Designing a minibinder against a Kwoniella methyltransferase

The surface this binder covers is made of helices and neighbouring loops toward the amino end of the target, and it mixes nonpolar side chains with polar and charged ones. The target is peptide chain release factor N(5)-glutamine methyltransferase from Kwoniella, possibly just one domain of it. All structures and binding effects described here are inferred by computation, not observed in experiments.

Target sequence: MLGLRSSSSLTRISRIQRLRTPVSSRKYSTSQLDHVQTLLRNSELSEEDAINELRWITQEVREKAIRQISRGRMPEVEDDSIAEKVERRGKGEPIQYILGTTDFGPLTIQCRRPVLIPRPETAHLTQQLSSLILSSIPPLSSRDRPSAPLNILDLCSGTGCIGLLLAKLNPLSSVTGIDNSPVAVQLGMINARDSHLDDRVKFKYGNLFSTDPTSLLSSNGKYGMIISNPPYVPYSQYQALPASVKEYESPNALLGDGLDDKEGKGLKYYERIAEILPDLLFDQEELKVQGWKGVPRLALEIGRGQTGDAVDIVKSSKGGLIGKMEVWKDQFGVERMVVGWGK

Starting sequence of the 92-residue binder: YDEEERELREALAYRLRQITDETDLALYLAFAARVGAYDRDRTPENRRKLRRVAKRLRSVLDRESDAGSSESDREQKRRMKRAVRAILRALE

Predicted complex (target, then binder):
Amino acid sequence: MLGLRSSSSLTRISRIQRLRTPVSSRKYSTSQLDHVQTLLRNSELSEEDAINELRWITQEVREKAIRQISRGRMPEVEDDSIAEKVERRGKGEPIQYILGTTDFGPLTIQCRRPVLIPRPETAHLTQQLSSLILSSIPPLSSRDRPSAPLNILDLCSGTGCIGLLLAKLNPLSSVTGIDNSPVAVQLGMINARDSHLDDRVKFKYGNLFSTDPTSLLSSNGKYGMIISNPPYVPYSQYQALPASVKEYESPNALLGDGLDDKEGKGLKYYERIAEILPDLLFDQEELKVQGWKGVPRLALEIGRGQTGDAVDIVKSSKGGLIGKMEVWKDQFGVERMVVGWGK
Amino acid sequence: YDEEERELREALAYRLRQITDETDLALYLAFAARVGAYDRDRTPENRRKLRRVAKRLRSVLDRESDAGSSESDREQKRRMKRAVRAILRALE
């Protein structure tokens, strides 16, 4: 389902290794051994994981301490101590909330409880989608280059990571991120500023299930393309999620049928998106006039076992706007995204 | 405001940037936090905790080799040594 274990570790290791000298054989202090034992209370961690995460926590506390001292203050003993962060991690809090950021492709994304933590497979698929968008652009010498930015909607934007990564990798794009969590909207705006993308990536509050879907439009009107990583977890699978996910990340960001529907297949967001496509997408002729005729109109992240249902929902979307479709696999071979082109 | 406090902050920030050994870094961080705690609340408990970590840091600084260090690094280490010793005298 999430594929988080290997890819998350790789992303964090890559970032941390750039900031630290190589570590080979070392003796550990009594304090370090105590911290490792505290971390190992979290059954999701190996000994190697605990050693690496202690290094990451220590470096984060160091960097914060230096910033505080530069401003004329000493660090607090208990708010940002290594021991307190280690204790939180040992109790099961995700490392990304404790460090406050995660890598997402070339971006560093702020993470705040309870907003969904960016997944590595999402970054992988977003990069694949970005490459497809880039390949649709004629050479710089061609007079057939797009006449306007590709106007992209990122539904259920969370931290904003998808829209920010698309904008980072596709300079001719403009992104609107929409989420029904005010905390997520604020966090997306912070991440846009941090990435220097706030000129092309905007976030606003919106409810996908509003009776007026035009409330989801930007000041630029309808969109050329929609991407979404919506809530898609059925309640039956939600109960089996790791404690680090279930106890810390918002159930509203995970449950695909809402908090009260315990019998659904997690498909409610896909069905709603398919229902309102004509209200959100401008027609294929306008896409062609703008110079974007080769790009997909819809890209939806899906969960394990949902491929058939998601494909059927998109095929049956209102207005018959979607024709050719592909199913993309993540870096672990799991079917993870449904991509559709216009007719 | 104290010139000794400014001297401590500057030496400490420099050493925190410089230190690569994780055990030593944790000790420096603990020392910085204990200075702040004692400055904010001068209880006998906070005094004891600061003194303990300061003695440990003094020992580490006294044993640390200068091999491969720049003159600037050595000067900042001397500043740190002086600051730690001044704190220990004040806490006697």

The binder approaches mainly with its first two helices and the loop between them. Every mutation is in the binder, and each variant is compared with the parent, the best design up to that point.

What happens with glutamine in place of Asp21, in the loop between those helices? The change is predicted to be neutral. Neither side chain makes a lasting contact with the target, so the charge here appears to matter little. A contact between binder Arg34 and target Val77 also drops away without evident cost. The starting design remains the parent.

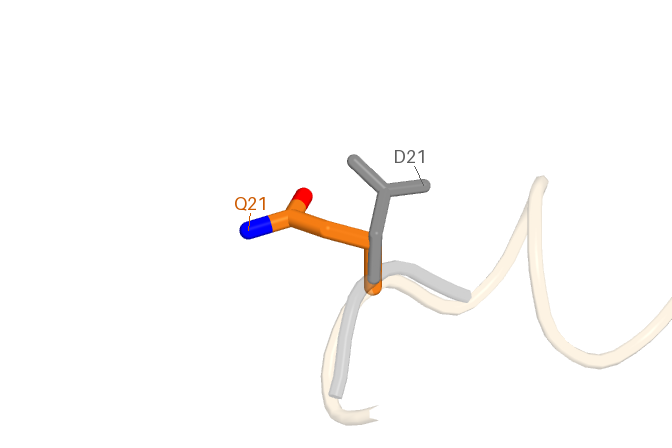
Glutamine in place of Asp21, with the old binder laid onto the new pose and no target residue near enough to draw; in close-ups the old side chain is gray, the new one orange and target residues blue. These views use one predicted model apiece and draw its polar contacts as dashes; only those that persist from model to model count as bonds in the text.

How about glutamine in place of Leu16, in the first helix? The modelled interface deteriorates sharply. Leucine rests against target Ile66 while its backbone forms a hydrogen bond with target Arg62, but the variant cannot be placed reliably on the target. A polar amide is probably a poor partner for that nonpolar surface, and the leucine stays.

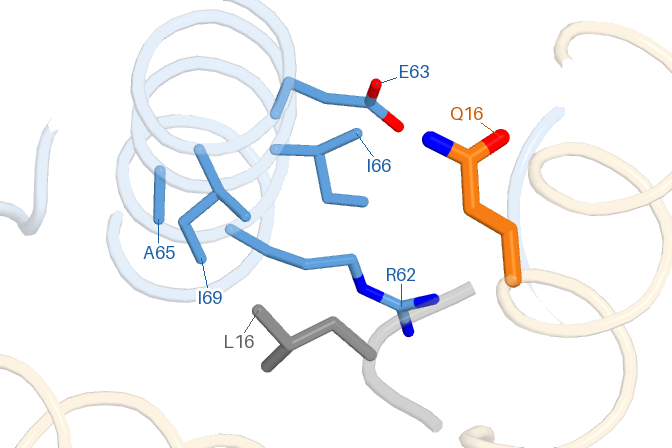
Glutamine in place of Leu16, laid onto the earlier design's pose, with target Arg62, Ala65, Ile66 and Ile69.

One turn earlier, what does valine in place of Leu12 do? Its predicted effect is neutral. Valine touches target Ile69 and Met74 just as leucine does, which suggests that a shorter nonpolar side chain is enough. With nothing gained, the parent is unchanged.

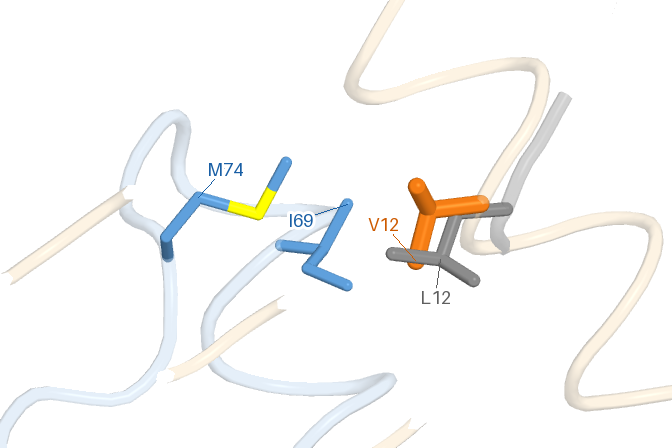
Valine in place of Leu12, with target Ile69 and Met74.

Does glycine in place of Ala33, in the second helix, make a difference? The modelled interface holds steady. Alanine's methyl group lies against target Val77, whereas glycine only grazes Pro75 and Val77. That small contact seems dispensable, though the mutation is not carried forward.

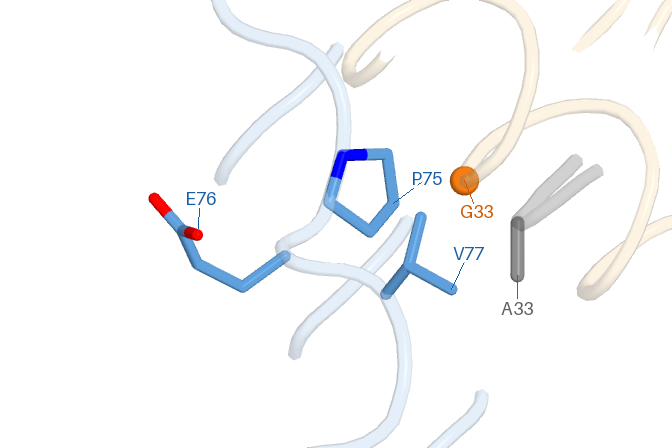
Glycine in place of Ala33, with target Pro75, Glu76 and Val77.

And next door, glutamate in place of Ala32? This is predicted to be strongly deleterious. Alanine sits against target Pro75, and with glutamate no dependable binding arrangement emerges. The likely trouble is a longer, charged side chain in a close, nonpolar setting. The parent keeps its alanine.

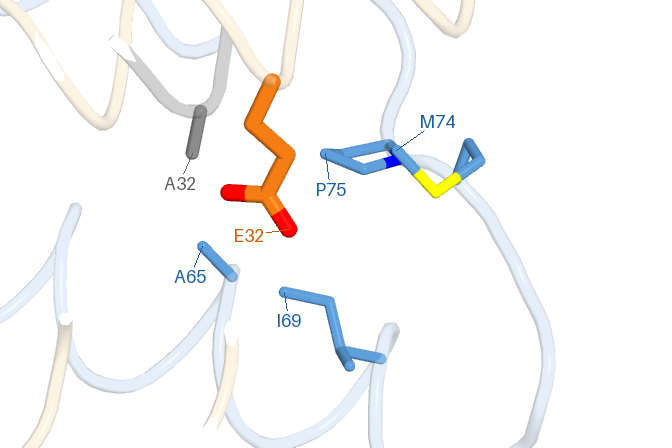
Glutamate in place of Ala32, with target Ala65, Ile69, Met74 and Pro75.

What follows from phenylalanine in place of Glu22, at the start of the second helix? The modelled interface improves. Glutamate forms a salt bridge with target Arg55, and phenylalanine gives this up to settle among target Ser31, Gln32, His35, Thr58 and Ile82. A ring can shield both nonpolar groups and the carbon portions of polar side chains from water, which may be worth more here than the charge pair. This variant becomes the parent.

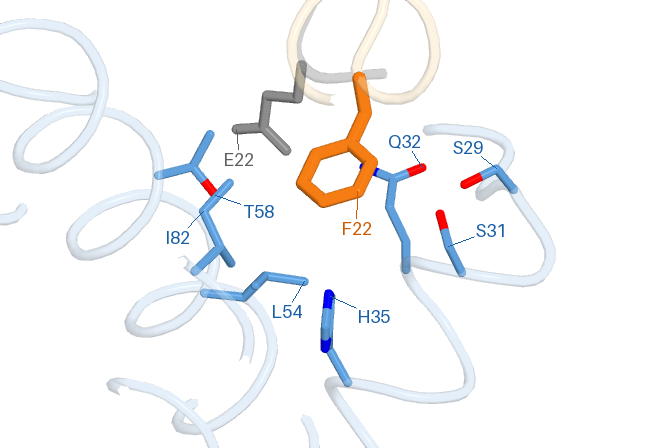
Phenylalanine in place of Glu22, with target Ser31, Gln32, His35, Leu54, Thr58 and Ile82.

Suppose the second helix takes methionine in place of Leu29, alanine in place of Arg34 and glutamate in place of Arg40: what then? The combination is predicted to be severely deleterious. Leucine meets target Val61, while methionine shifts to Ala65 and Pro75. The arginines only brush the target in this parent, Arg34 at Val77 and Arg40 around Met74 to Glu76, and their replacements make no stable contact. Leaving Val61 could be costly, as could bringing a negative charge toward target Glu76, but the causes cannot be separated. None of these mutations is kept.

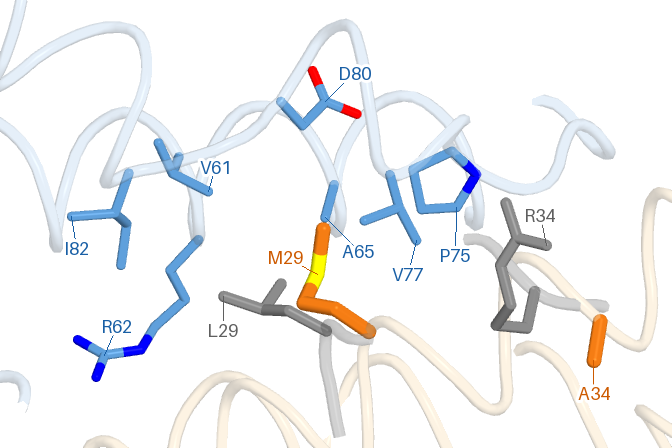
Methionine in place of Leu29 and alanine in place of Arg34, with target Val61, Ala65, Pro75 and Val77.

How does the same helix respond to tyrosine in place of Leu25, glycine in place of Ala33 and glutamine in place of Arg34? The modelled interface deteriorates greatly. In the parent, Leu25 leans on target Arg62, Ala33 meets Val77 and Arg34 just reaches it, but the variant's position on the target is uncertain. Glycine alone was tolerated in an earlier parent, so suspicion falls on the bulky tyrosine, the glutamine or the combination. The parent stands.

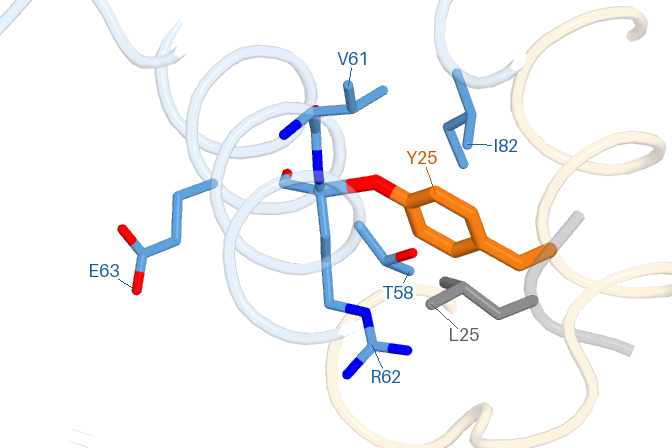
Tyrosine in place of Leu25, with target Thr58, Val61, Arg62 and Ile82.

What comes of isoleucine in place of Leu12, tyrosine in place of Phe22 and leucine in place of Arg40? Together they are predicted to be neutral. Tyrosine keeps the ring's contacts, adds target Leu54 and forms a hydrogen bond with target His35. Isoleucine holds target Met74 but lets go of Ile69, Leu40 loses arginine's faint touch, and binder Val35 parts from Met74. Gains and losses may cancel, or each may be small. The variant is set aside.

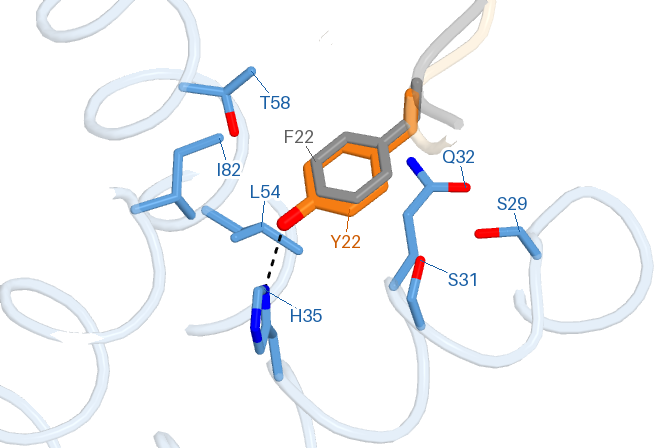
Tyrosine in place of Phe22, with target Ser31, Gln32, His35, Leu54, Thr58 and Ile82.

Where does the design go with tryptophan in place of Leu8, proline in place of Ala32 and isoleucine in place of Val35? The predicted effect is deleterious. Tryptophan in the first helix still meets target Met74, and proline still meets target Pro75, but Ile35 lacks valine's contact with Met74, and binder Leu12 loses it too. Proline tends to distort a helix, and the larger side chains may disturb the fit around the methionine, though no single mutation can be blamed. All are discarded.

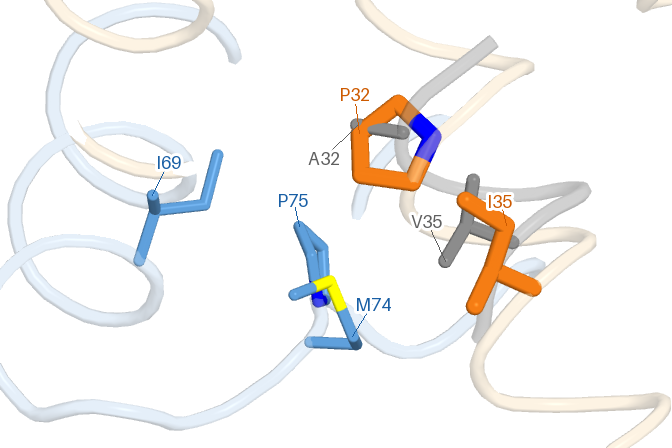
Proline in place of Ala32 and isoleucine in place of Val35, with target Ile69, Met74 and Pro75.

What about serine in place of Thr43, in the loop after the second helix? This mutation is predicted to be beneficial. Neither residue has a persistent contact with the target, and the only other change is that binder Val35 leaves target Met74. The contacts do not explain the gain, but the serine variant is the new parent.

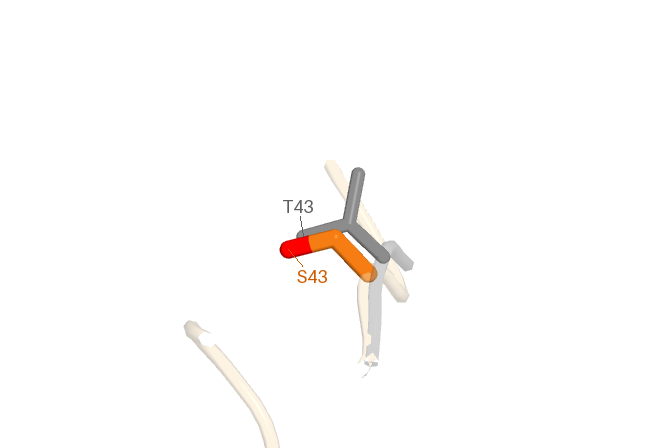
Serine in place of Thr43, with no target residue near enough to draw.

What is the effect of valine in place of Ala13, aspartate in place of Thr23 and glutamate in place of Ala26? The modelled interface improves. In the first helix, alanine only skims target Ile66 and Ile69, whereas valine sits firmly against Ile69. In the second, threonine's glancing approach to target Ser29 and Ser31 gives way to a hydrogen bond from Asp23 to Ser29. Position 26, previously out of steady contact, now forms hydrogen bonds with target Ser31 and His35, and binder Phe22 also reaches target Leu54. Nonpolar meets nonpolar and carboxylates meet hydrogen bond donors, a plausible account of the gain, although the credit belongs to the set. All three enter the parent.

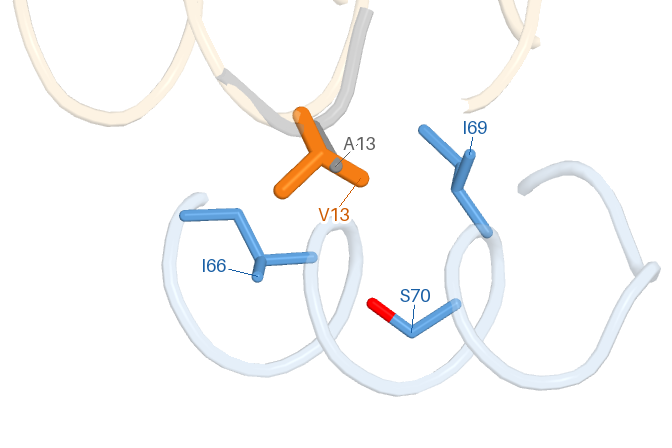
Valine in place of Ala13, with target Ile66, Ile69 and Ser70.

Back in the first helix, how does valine in place of Leu16 fare? The prediction is neutral. Valine preserves both the backbone hydrogen bond to target Arg62 and the contact with Ile66, although binder Leu29 slips off target Val61. Set beside the glutamine result, this suggests that nonpolar character counts for more than length. Leucine is retained.

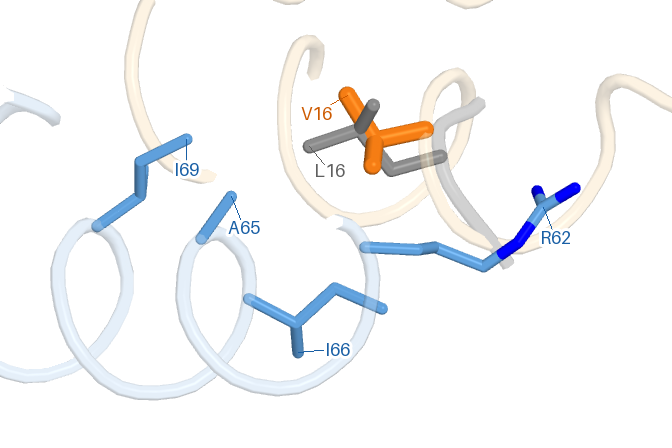
Valine in place of Leu16, with target Arg62, Ala65, Ile66 and Ile69.

And valine in place of Ala32? Here the modelled interface deteriorates. Valine keeps target Pro75 and adds Ile69, but binder Leu12 loses Ile69 and binder Ala33 loses Pro75. The branched side chain seems to gain its contact at its neighbours' expense. Limited room would also fit the glutamate and proline variants, and alanine stays.

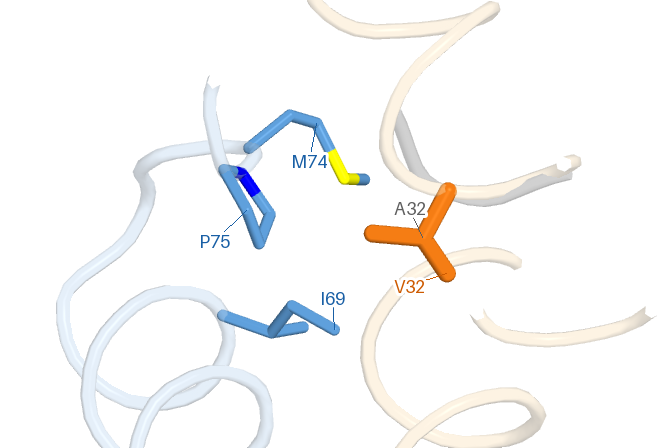
Valine in place of Ala32, with target Ile69, Met74 and Pro75.

What does histidine in place of Phe22 bring? The modelled interface is essentially level with the parent's. Of the target residues around phenylalanine, histidine keeps only Gln32. Meanwhile binder Asp23 takes over the hydrogen bond to target Ser31 from Glu26, which now lies against target Ile82. These neighbours may compensate, so phenylalanine's broad contact is apparently not essential in this parent. It remains all the same.

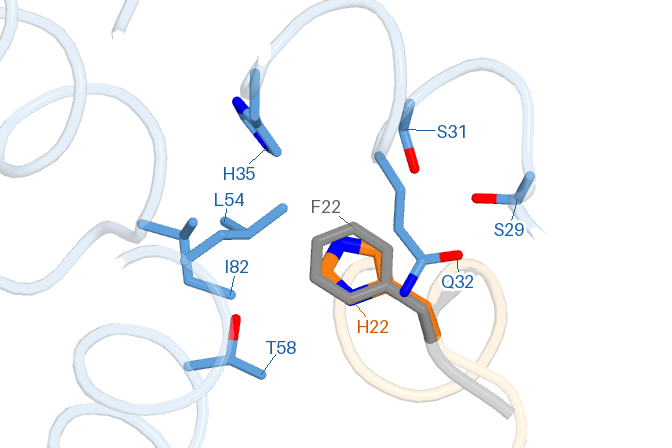
Histidine in place of Phe22, with target Ser31, Gln32, His35, Leu54, Thr58 and Ile82.

How does the site take phenylalanine in place of Leu16? The mutation is predicted to be neutral. The backbone bond to target Arg62 persists, and the ring extends leucine's contact with Ile66 to Ala65 and Ile69. Touching more of the target brings no computed advantage, again suggesting that this position needs a nonpolar side chain of no particular size. The parent is kept.

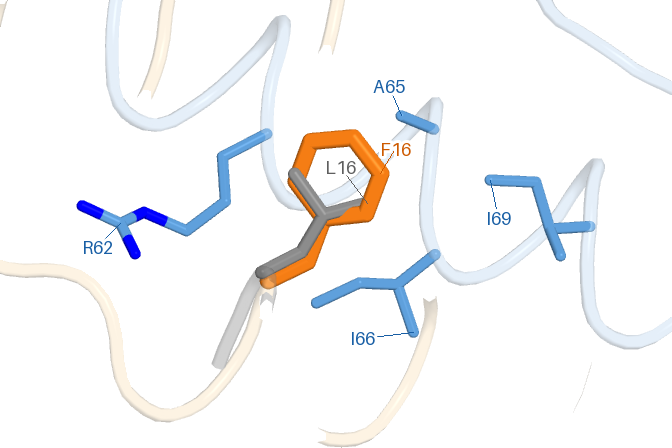
Phenylalanine in place of Leu16, with target Arg62, Ala65, Ile66 and Ile69.

The best design overall carries valine in place of Ala13, phenylalanine in place of Glu22, aspartate in place of Thr23, glutamate in place of Ala26 and serine in place of Thr43. Its interface is modelled with confidence and is predicted to be far better than the starting one.

Final sequence: YDEEERELREALVYRLRQITDFDDLELYLAFAARVGAYDRDRSPENRRKLRRVAKRLRSVLDRESDAGSSESDREQKRRMKRAVRAILRALE

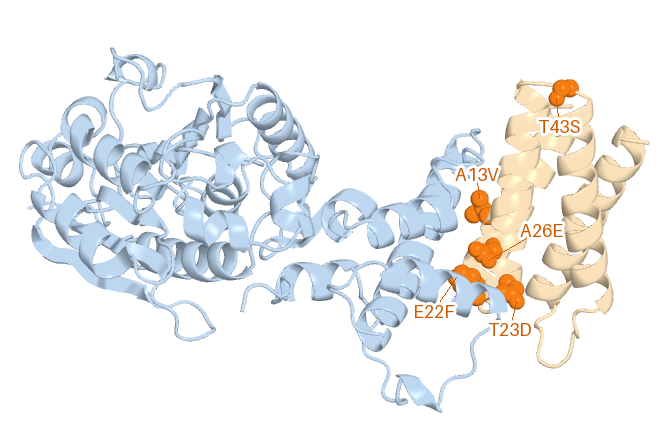
The final complex, with the target pale blue, the binder pale orange and side chains that differ from the start as orange spheres.

So what does this target want? Against its Ile66, Ile69 and Met74, the predictions favor nonpolar side chains at binder positions 12, 13 and 16, with latitude in size at 12 and 16. The binder's Arg9 and Arg17 add to this cover, and the backbone at 16 and 19 forms hydrogen bonds with target Arg62. Around target Ser29, Ser31 and His35, the predictions favor a ring at 22, with Asp23 and Glu26 as hydrogen bond partners, a pair tested only alongside Val13. Facing target Pro75, they favor alanine at 32. They also support keeping Leu25 against target Arg62, Leu29 against Val61 and Arg40 paired with Glu76, though these were changed only in combinations, and they prefer serine at 43 for reasons unknown. What they argue against is glutamine at 16, a bulkier or charged side chain at 32, and the assumption that more contacts always make a better design.